# Fitting a helical minibinder to HapK

The binding site on HapK, a REDY-like protein from Pseudomonadota, poses a mixed chemical problem. Glycine, alanine and aromatic residues form a nonpolar surface, while arginines and acidic groups lie nearby. A binder has to cover that surface while accommodating charges of both signs.

Target sequence: MARQVLLLTYTPRSDVDLDAYHSWLREVDNPFFNGRPAVHRYVNYRVTGAVLGSERFTHFDLLEIEGSGGAGAVFGDPEIARFARDWVRLWGADPDPDSPDQSVNYHVLECEAVAWPVR

Starting minibinder, 72 residues: EIEKLRNEVREEARILAFFYQILMNYIRKYGPKGFDKMTPEELKILGNLIKIFEEAKRNYREASEKFREALR

Predicted complex (target, then binder):
Amino acid sequence: MARQVLLLTYTPRSDVDLDAYHSWLREVDNPFFNGRPAVHRYVNYRVTGAVLGSERFTHFDLLEIEGSGGAGAVFGDPEIARFARDWVRLWGADPDPDSPDQSVNYHVLECEAVAWPVR
Amino acid sequence: EIEKLRNEVREEARILAFFYQILMNYIRKYGPKGFDKMTPEELKILGNLIKIFEEAKRNYREASEKFREALR
């Protein structure tokens, strides 16, 4: 069974109460995804600073899933699609209304492991 | 009021852009081999993504129409 990783990077809207958002992640978002059969592991991260380079986003999630289909399989699930709609309404980054394809603060990256630990 | 309606348009635009990008990425990744060669599972995912995108499009158009009507 192939294992895929989605790297989700974003910055919540500037008017978001971050303590409320982090409580929602702990109490709602993280349990929801980790309770799904296809999810191997889901962890939410906050960036605390840039040691080298610049901060391109304030948060990211690593979603490890079993099977194929990548982001399409994940977000093509109607339950997850409804959840993502709620996230956008409550916390999500603002798109530029003059550029409808510009969710610049929200990226979904499909990843594969290049190397695994030898053992 | 007008600001509430404007915010709803912004929210629906974000949702639409998100699912448009997911759908287009899936099409770019799985379409080149030919849609007649996709597995039943891959076709099911494509169909779901299309339905979700079409719903987001309808929601965006409805929010936009309400906003325009309020500006009259």

All structures and binding outcomes here come from computation, not experiment.

The binder's first helix lays Ile15, Phe18, Phe19 and Ile22 against the target, with charged residues on either side. Its second helix adds Ile45, Leu49 and Ile52. Each candidate is compared with the parent sequence, meaning the best design so far.

## 1. E12T and N59D

Together, E12T and N59D leave predicted binding about the same. Binder Glu12 gives up a salt bridge to target Arg85, and Asp59 finds no steady partner. Meanwhile, binder Glu8 and Glu11 form salt bridges with target Arg89, which may offset the loss. Neither edit is kept.

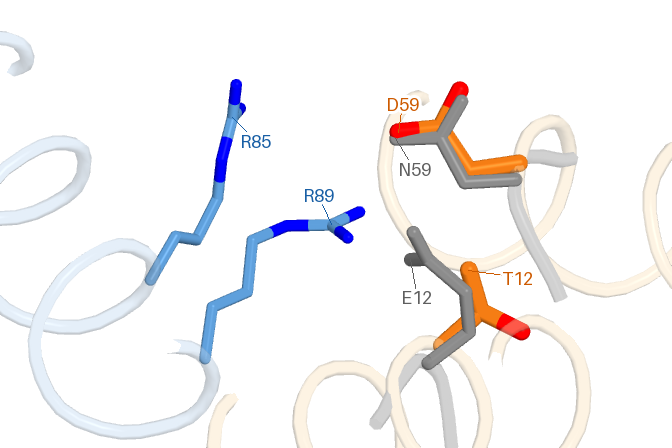
E12T and N59D near target Arg85 and Arg89, with old side chains gray, new ones orange and target residues blue. The close-ups each come from a single predicted structure, whose polar contacts are dashed; the discussion ignores those that don't recur across predictions.

## 2. F67L

F67L makes no appreciable difference to predicted binding. This position lies near the end of the binder's second helix, where neither phenylalanine nor leucine keeps contact with HapK. The parent sequence stands.

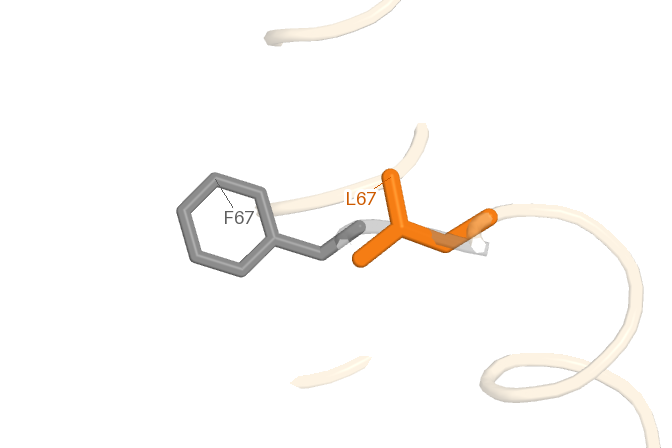
F67L, with no target residue close enough to draw.

## 3. F67Y

With F67Y, predicted binding again holds level. Tyrosine adds a hydroxyl to the ring but still does not engage the target, probably because the position is too remote. The binder keeps Phe67.

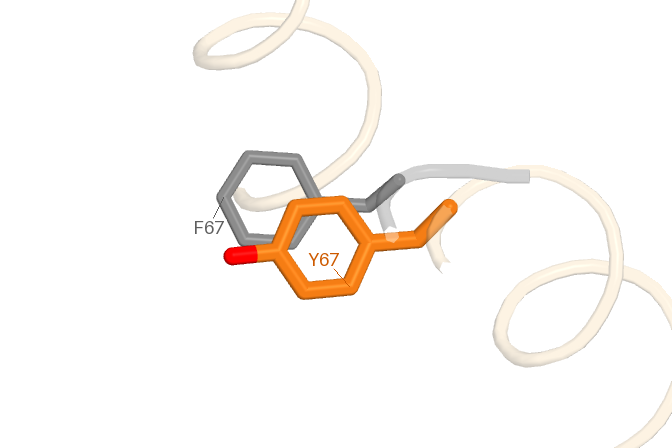
F67Y, with no target residue in drawing range.

## 4. I22M

I22M is predicted to weaken binding. In the binder's first helix, Ile22 rests against target Phe75. Methionine preserves that contact and reaches target Ala71, but binder Leu49 loses touch with target Gly72. The longer, more flexible side chain may disturb the neighboring fit, so Ile22 stays.

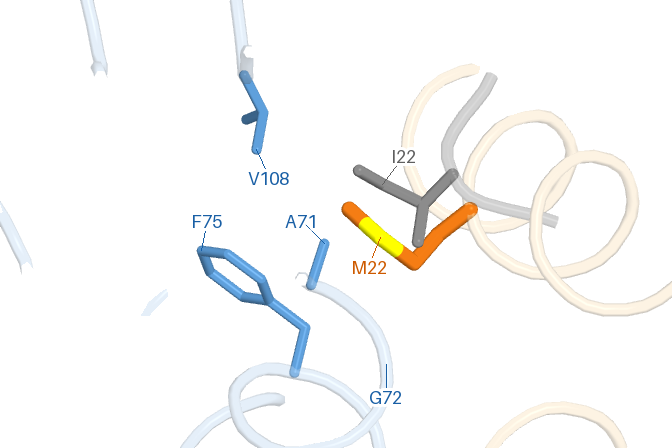
I22M beside target Ala71, Gly72, Phe75 and Val108.

## 5. N25K

Weaker binding is predicted for N25K. Binder Asn25 only grazes target Glu110, and lysine makes no lasting contact in its place. The salt bridge from binder Lys29 to Glu110 disappears, although binder Glu11 gains one with target Arg89. A new positive charge one helical turn from Lys29 may push that side chain away from its partner. The edit is dropped.

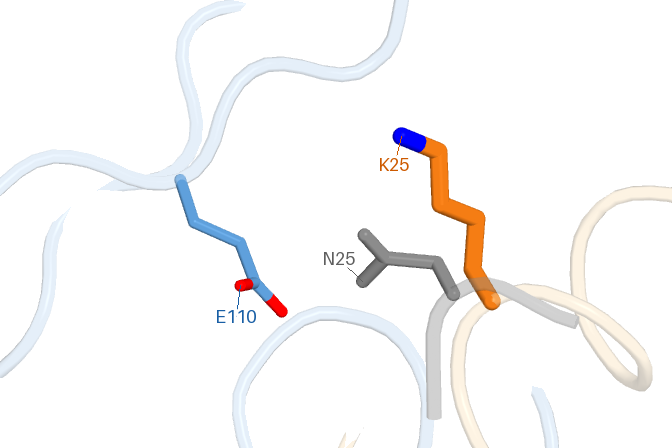
N25K near target Glu110.

## 6. E11K and Y20R

The combination of E11K and Y20R is predicted to strengthen binding. Binder Glu11 lies against target Arg89, whereas Lys11 only brushes it and target Val88. Binder Arg20 comes just within reach of target Asp101, where Tyr20 has no steady contact, and binder Glu8 gains a salt bridge to Arg89.

Removing Glu11 may free Arg89 to pair with Glu8, and Arg20 may suit the acidic target loop, but neither edit can take the credit from this comparison. This candidate becomes the parent sequence.

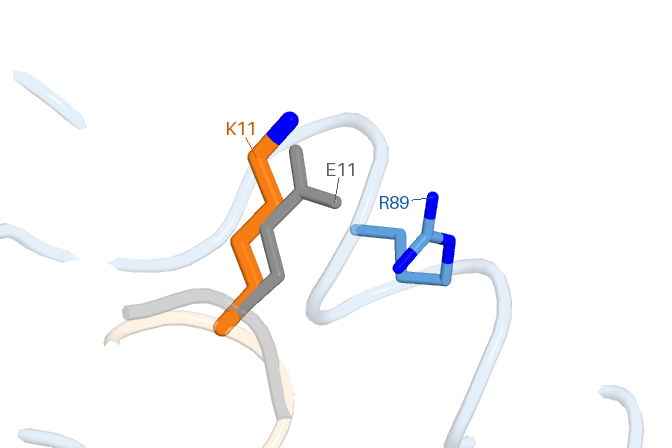
E11K beside target Arg89.

## 7. E8R and K29D

Reversing charges with E8R and K29D is expected to weaken binding. Binder position 8 trades its salt bridge with target Arg89 for a positive charge near target Arg85. Farther along the helix, Asp29 faces target Glu110 with a negative charge where Lys29 pairs with it. Each edit plausibly turns attraction into repulsion, though their separate costs are unknown. Both are discarded.

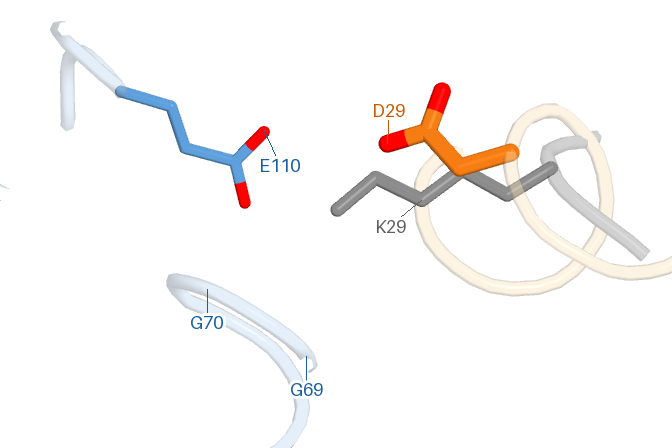
K29D near target Gly69, Gly70 and Glu110.

## 8. E12T

On its own, E12T is predicted to weaken binding. In the current parent sequence, Glu12 forms salt bridges with target Arg85 and Arg89, and the short, neutral threonine holds neither. The first candidate tolerates this edit, but it also carries Asp59 and still has Glu11 to pair with Arg89. The cost of removing a charge therefore seems to depend on the charges around it. Glu12 is retained.

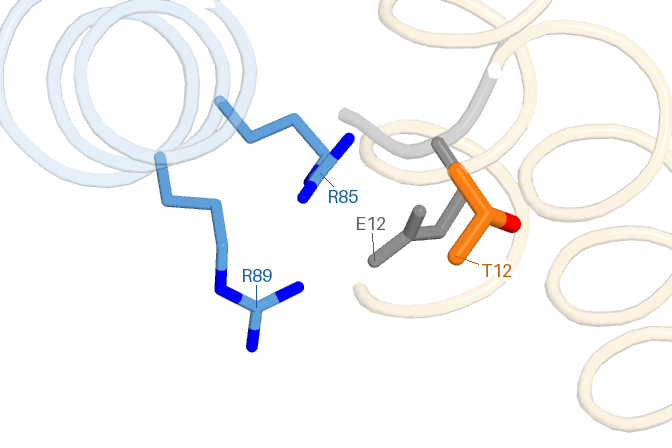
E12T facing target Arg85 and Arg89.

## 9. R20Q

R20Q leaves predicted binding essentially unchanged. The binder loses only a glancing contact with target Asp101. A positive charge here thus appears dispensable, which hints that the sixth candidate benefits from E11K or from the removal of Tyr20. Arg20 remains in the parent sequence.

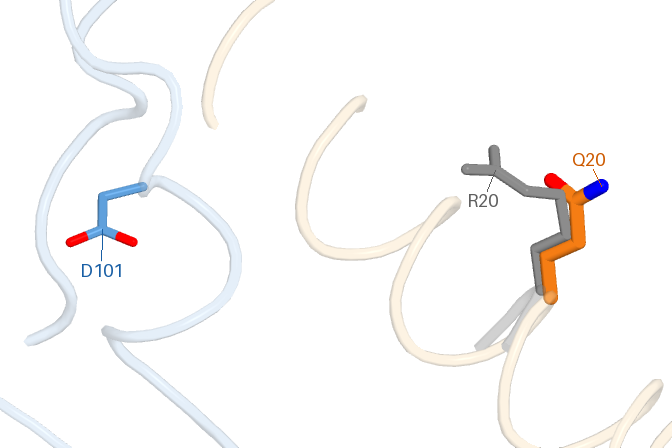
R20Q near target Asp101.

## 10. I15V

Shortening a side chain with I15V is predicted to strengthen binding. Valine meets the same target residues as isoleucine: Arg85, Val88 and Arg89. The differences lie nearby. Binder Ala13 now touches target Pro95, while binder Arg14 leaves that proline and hydrogen bonds to the backbone of Arg89.

The smaller side chain may let the first helix settle more favorably, even though Arg14 approaches the like-charged target Arg13 and binder Phe18 loses target Val108. Val15 is carried forward with Lys11 and Arg20.

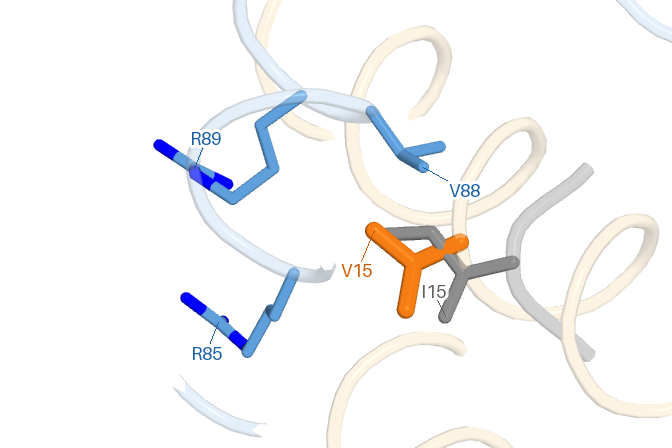
I15V against target Arg85, Val88 and Arg89.

## 11. L49K

L49K is predicted to weaken binding sharply. From the binder's second helix, Leu49 covers target Gly72 and Gly76, whose lack of side chains lets a nonpolar group lie close to the backbone. Lysine makes no stable contact there, probably because its charge is costly to bury. The first helix changes too: despite gaining other contacts, binder Phe18 loses target Phe75 and binder Phe19 loses target Ala81. Leu49 stays.

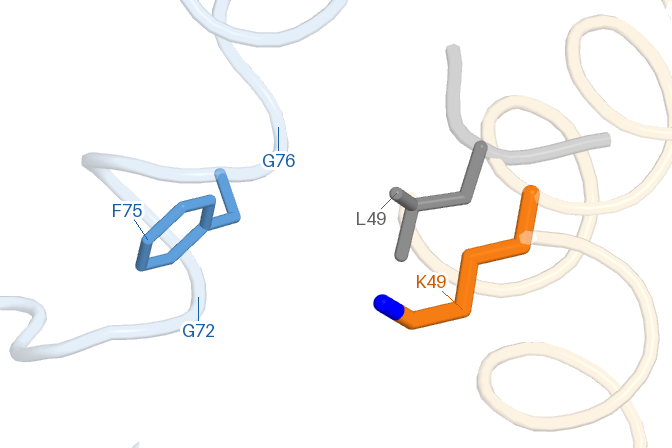
L49K near target Gly72, Phe75 and Gly76.

## 12. R14L

The prediction for R14L is weaker binding. Binder Arg14 forms a salt bridge with target Asp94 and a hydrogen bond to the backbone of target Arg89. Leucine can make neither and instead meets target Pro95, Gln102 and Val104, while binder Ala13 and Ala17 lose contact with Pro95. Arginine's polar interactions apparently outweigh its proximity to target Arg13, and it is kept.

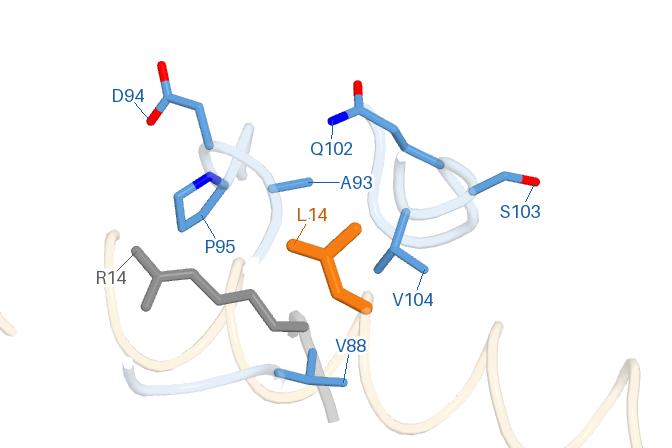
R14L among target Val88, Ala93, Asp94, Pro95, Gln102, Ser103 and Val104.

## 13. F19Y

Predicted binding is much the same after F19Y. The binder's ring exchanges contact with target Ala81 for contact with target Phe75 and a hydrogen bond to that residue's backbone. The new bond may merely repay the cost of taking a hydroxyl out of water. The parent sequence keeps Phe19.

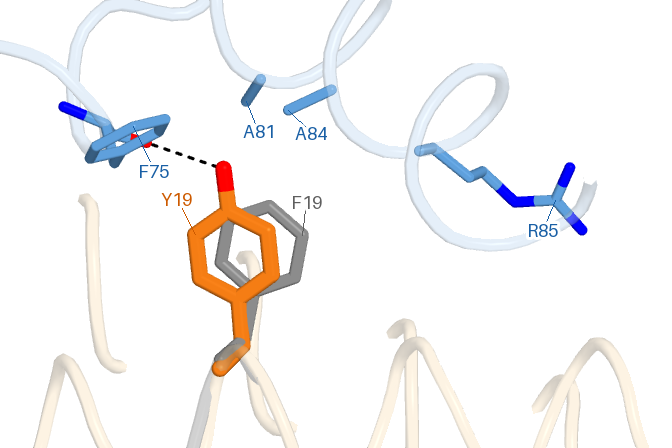
F19Y beside target Phe75, Ala81, Ala84 and Arg85.

## 14. R10Y and I45N

Pairing R10Y with I45N is expected to weaken binding greatly. Binder position 10 swaps a faint contact with target Asp94 for one with target Pro95. Binder Asn45 still lies on target Gly72 and Ala73, while binder Leu49 shifts from Gly72 to target Phe75. A polar amide may suit this nonpolar patch poorly, but the loss cannot be assigned to either edit alone. Neither is adopted.

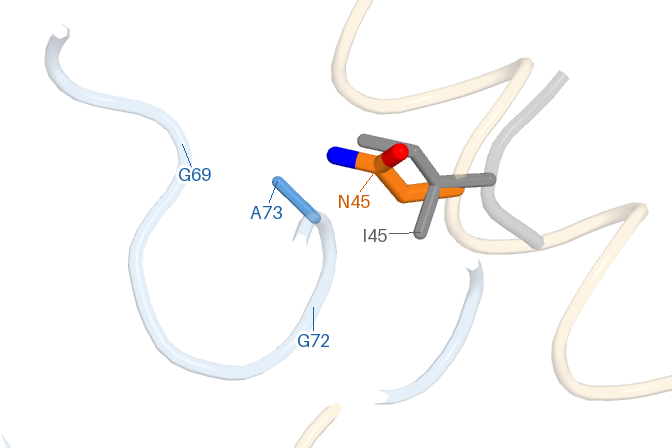
I45N against target Gly69, Gly72 and Ala73.

## 15. E8D and A13W

The candidate carrying E8D and A13W is predicted to bind more weakly. Binder Asp8 keeps the negative charge but loses the salt bridge to target Arg89, perhaps for lack of reach. Binder Trp13 contacts target Pro95 as alanine does, and binder Glu12 loses its bridge to target Arg85. The shorter acid, the bulkier ring or both could be responsible. The parent sequence stands.

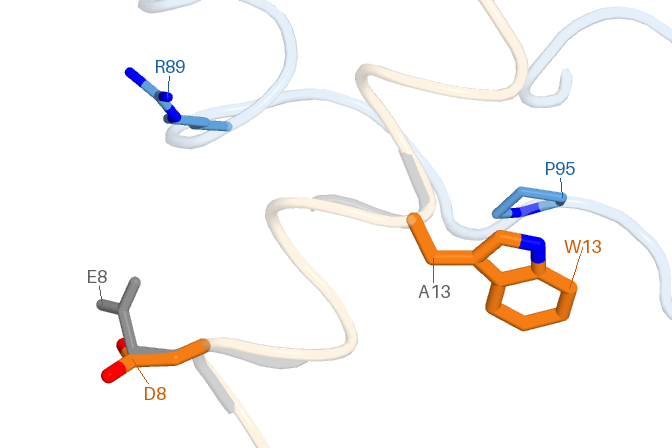
A13W and E8D near target Arg89 and Pro95.

## 16. K11Y

K11Y is predicted to weaken binding. Tyrosine removes a like charge near target Arg89, hydrogen bonds to target Arg85 and lies against target Val88. Elsewhere, however, binder Glu12 and Arg14 lose their polar links to Arg89, and binder Ala13 leaves target Pro95. The ring seems to gain its contacts at its neighbors' expense, so Lys11 stays.

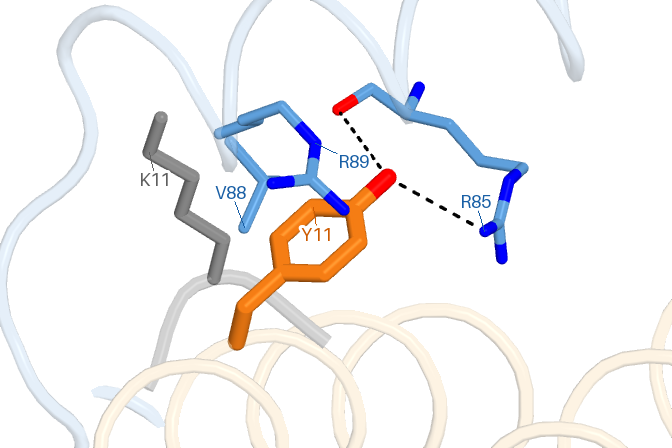
K11Y beside target Arg85, Val88 and Arg89.

## 17. V15I and N59T

Much weaker binding is predicted for V15I with N59T. Binder Ile15 meets the same target residues as valine, but binder Ala13 loses target Pro95. Binder Thr59, like asparagine, only skims target Arg85. Undoing the favorable I15V edit probably contributes, although the contacts do not explain the size of the drop. Both edits are set aside.

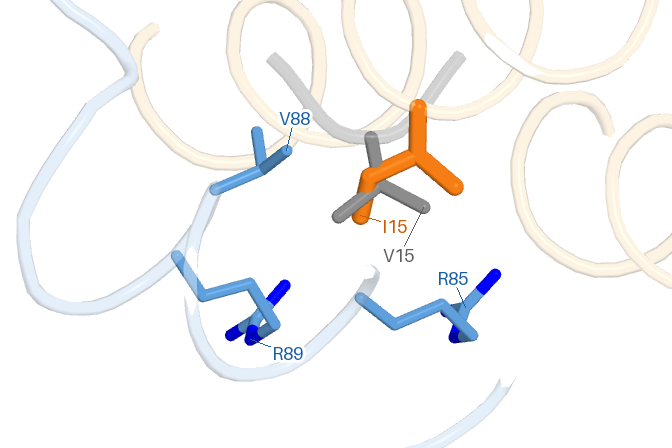
V15I near target Arg85, Val88 and Arg89.

## The resulting design

The best design is the tenth candidate, which carries E11K, I15V and Y20R. It is predicted to bind far more strongly than the starting design, and its interface is modelled with confidence.

Final sequence: EIEKLRNEVRKEARVLAFFRQILMNYIRKYGPKGFDKMTPEELKILGNLIKIFEEAKRNYREASEKFREALR

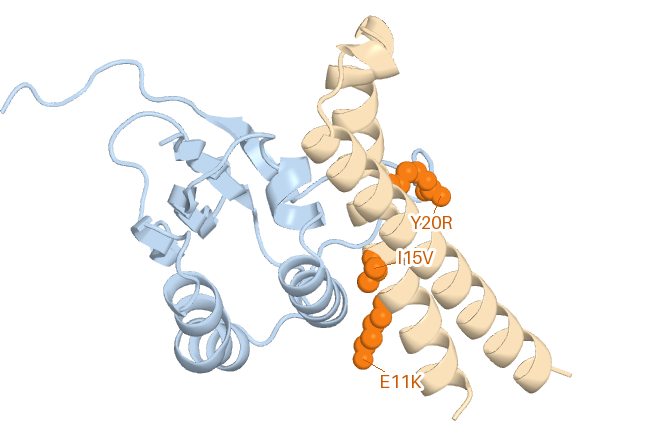
The final complex, with the target pale blue, the binder pale orange and side chains that differ from the start as orange spheres.

## What HapK wants from a binder

The predictions favor a closely fitted nonpolar center. Binder Phe18 and Ile22 cover target Phe75, while binder Ile45, Leu49 and Ile52 lie along the target helix around Gly72 and Gly76. Valine is preferred to isoleucine at binder position 15, and isoleucine to methionine at 22. Position 19 accepts phenylalanine or tyrosine.

Around that center, they favor charges that reach specific partners: binder Glu8 and Glu12 for the target's Arg85 and Arg89 patch, binder Arg14 for target Asp94, and binder Lys29 for target Glu110. Binder position 20 tolerates glutamine, and the remote position 67 tolerates leucine or tyrosine.

The predictions argue against lysine at binder positions 25 and 49, and less certainly against a polar residue at 45 or reversed charges at 8 and 29. They also disfavor side chains that gain contacts while displacing those of their neighbors, as tyrosine appears to do at binder position 11.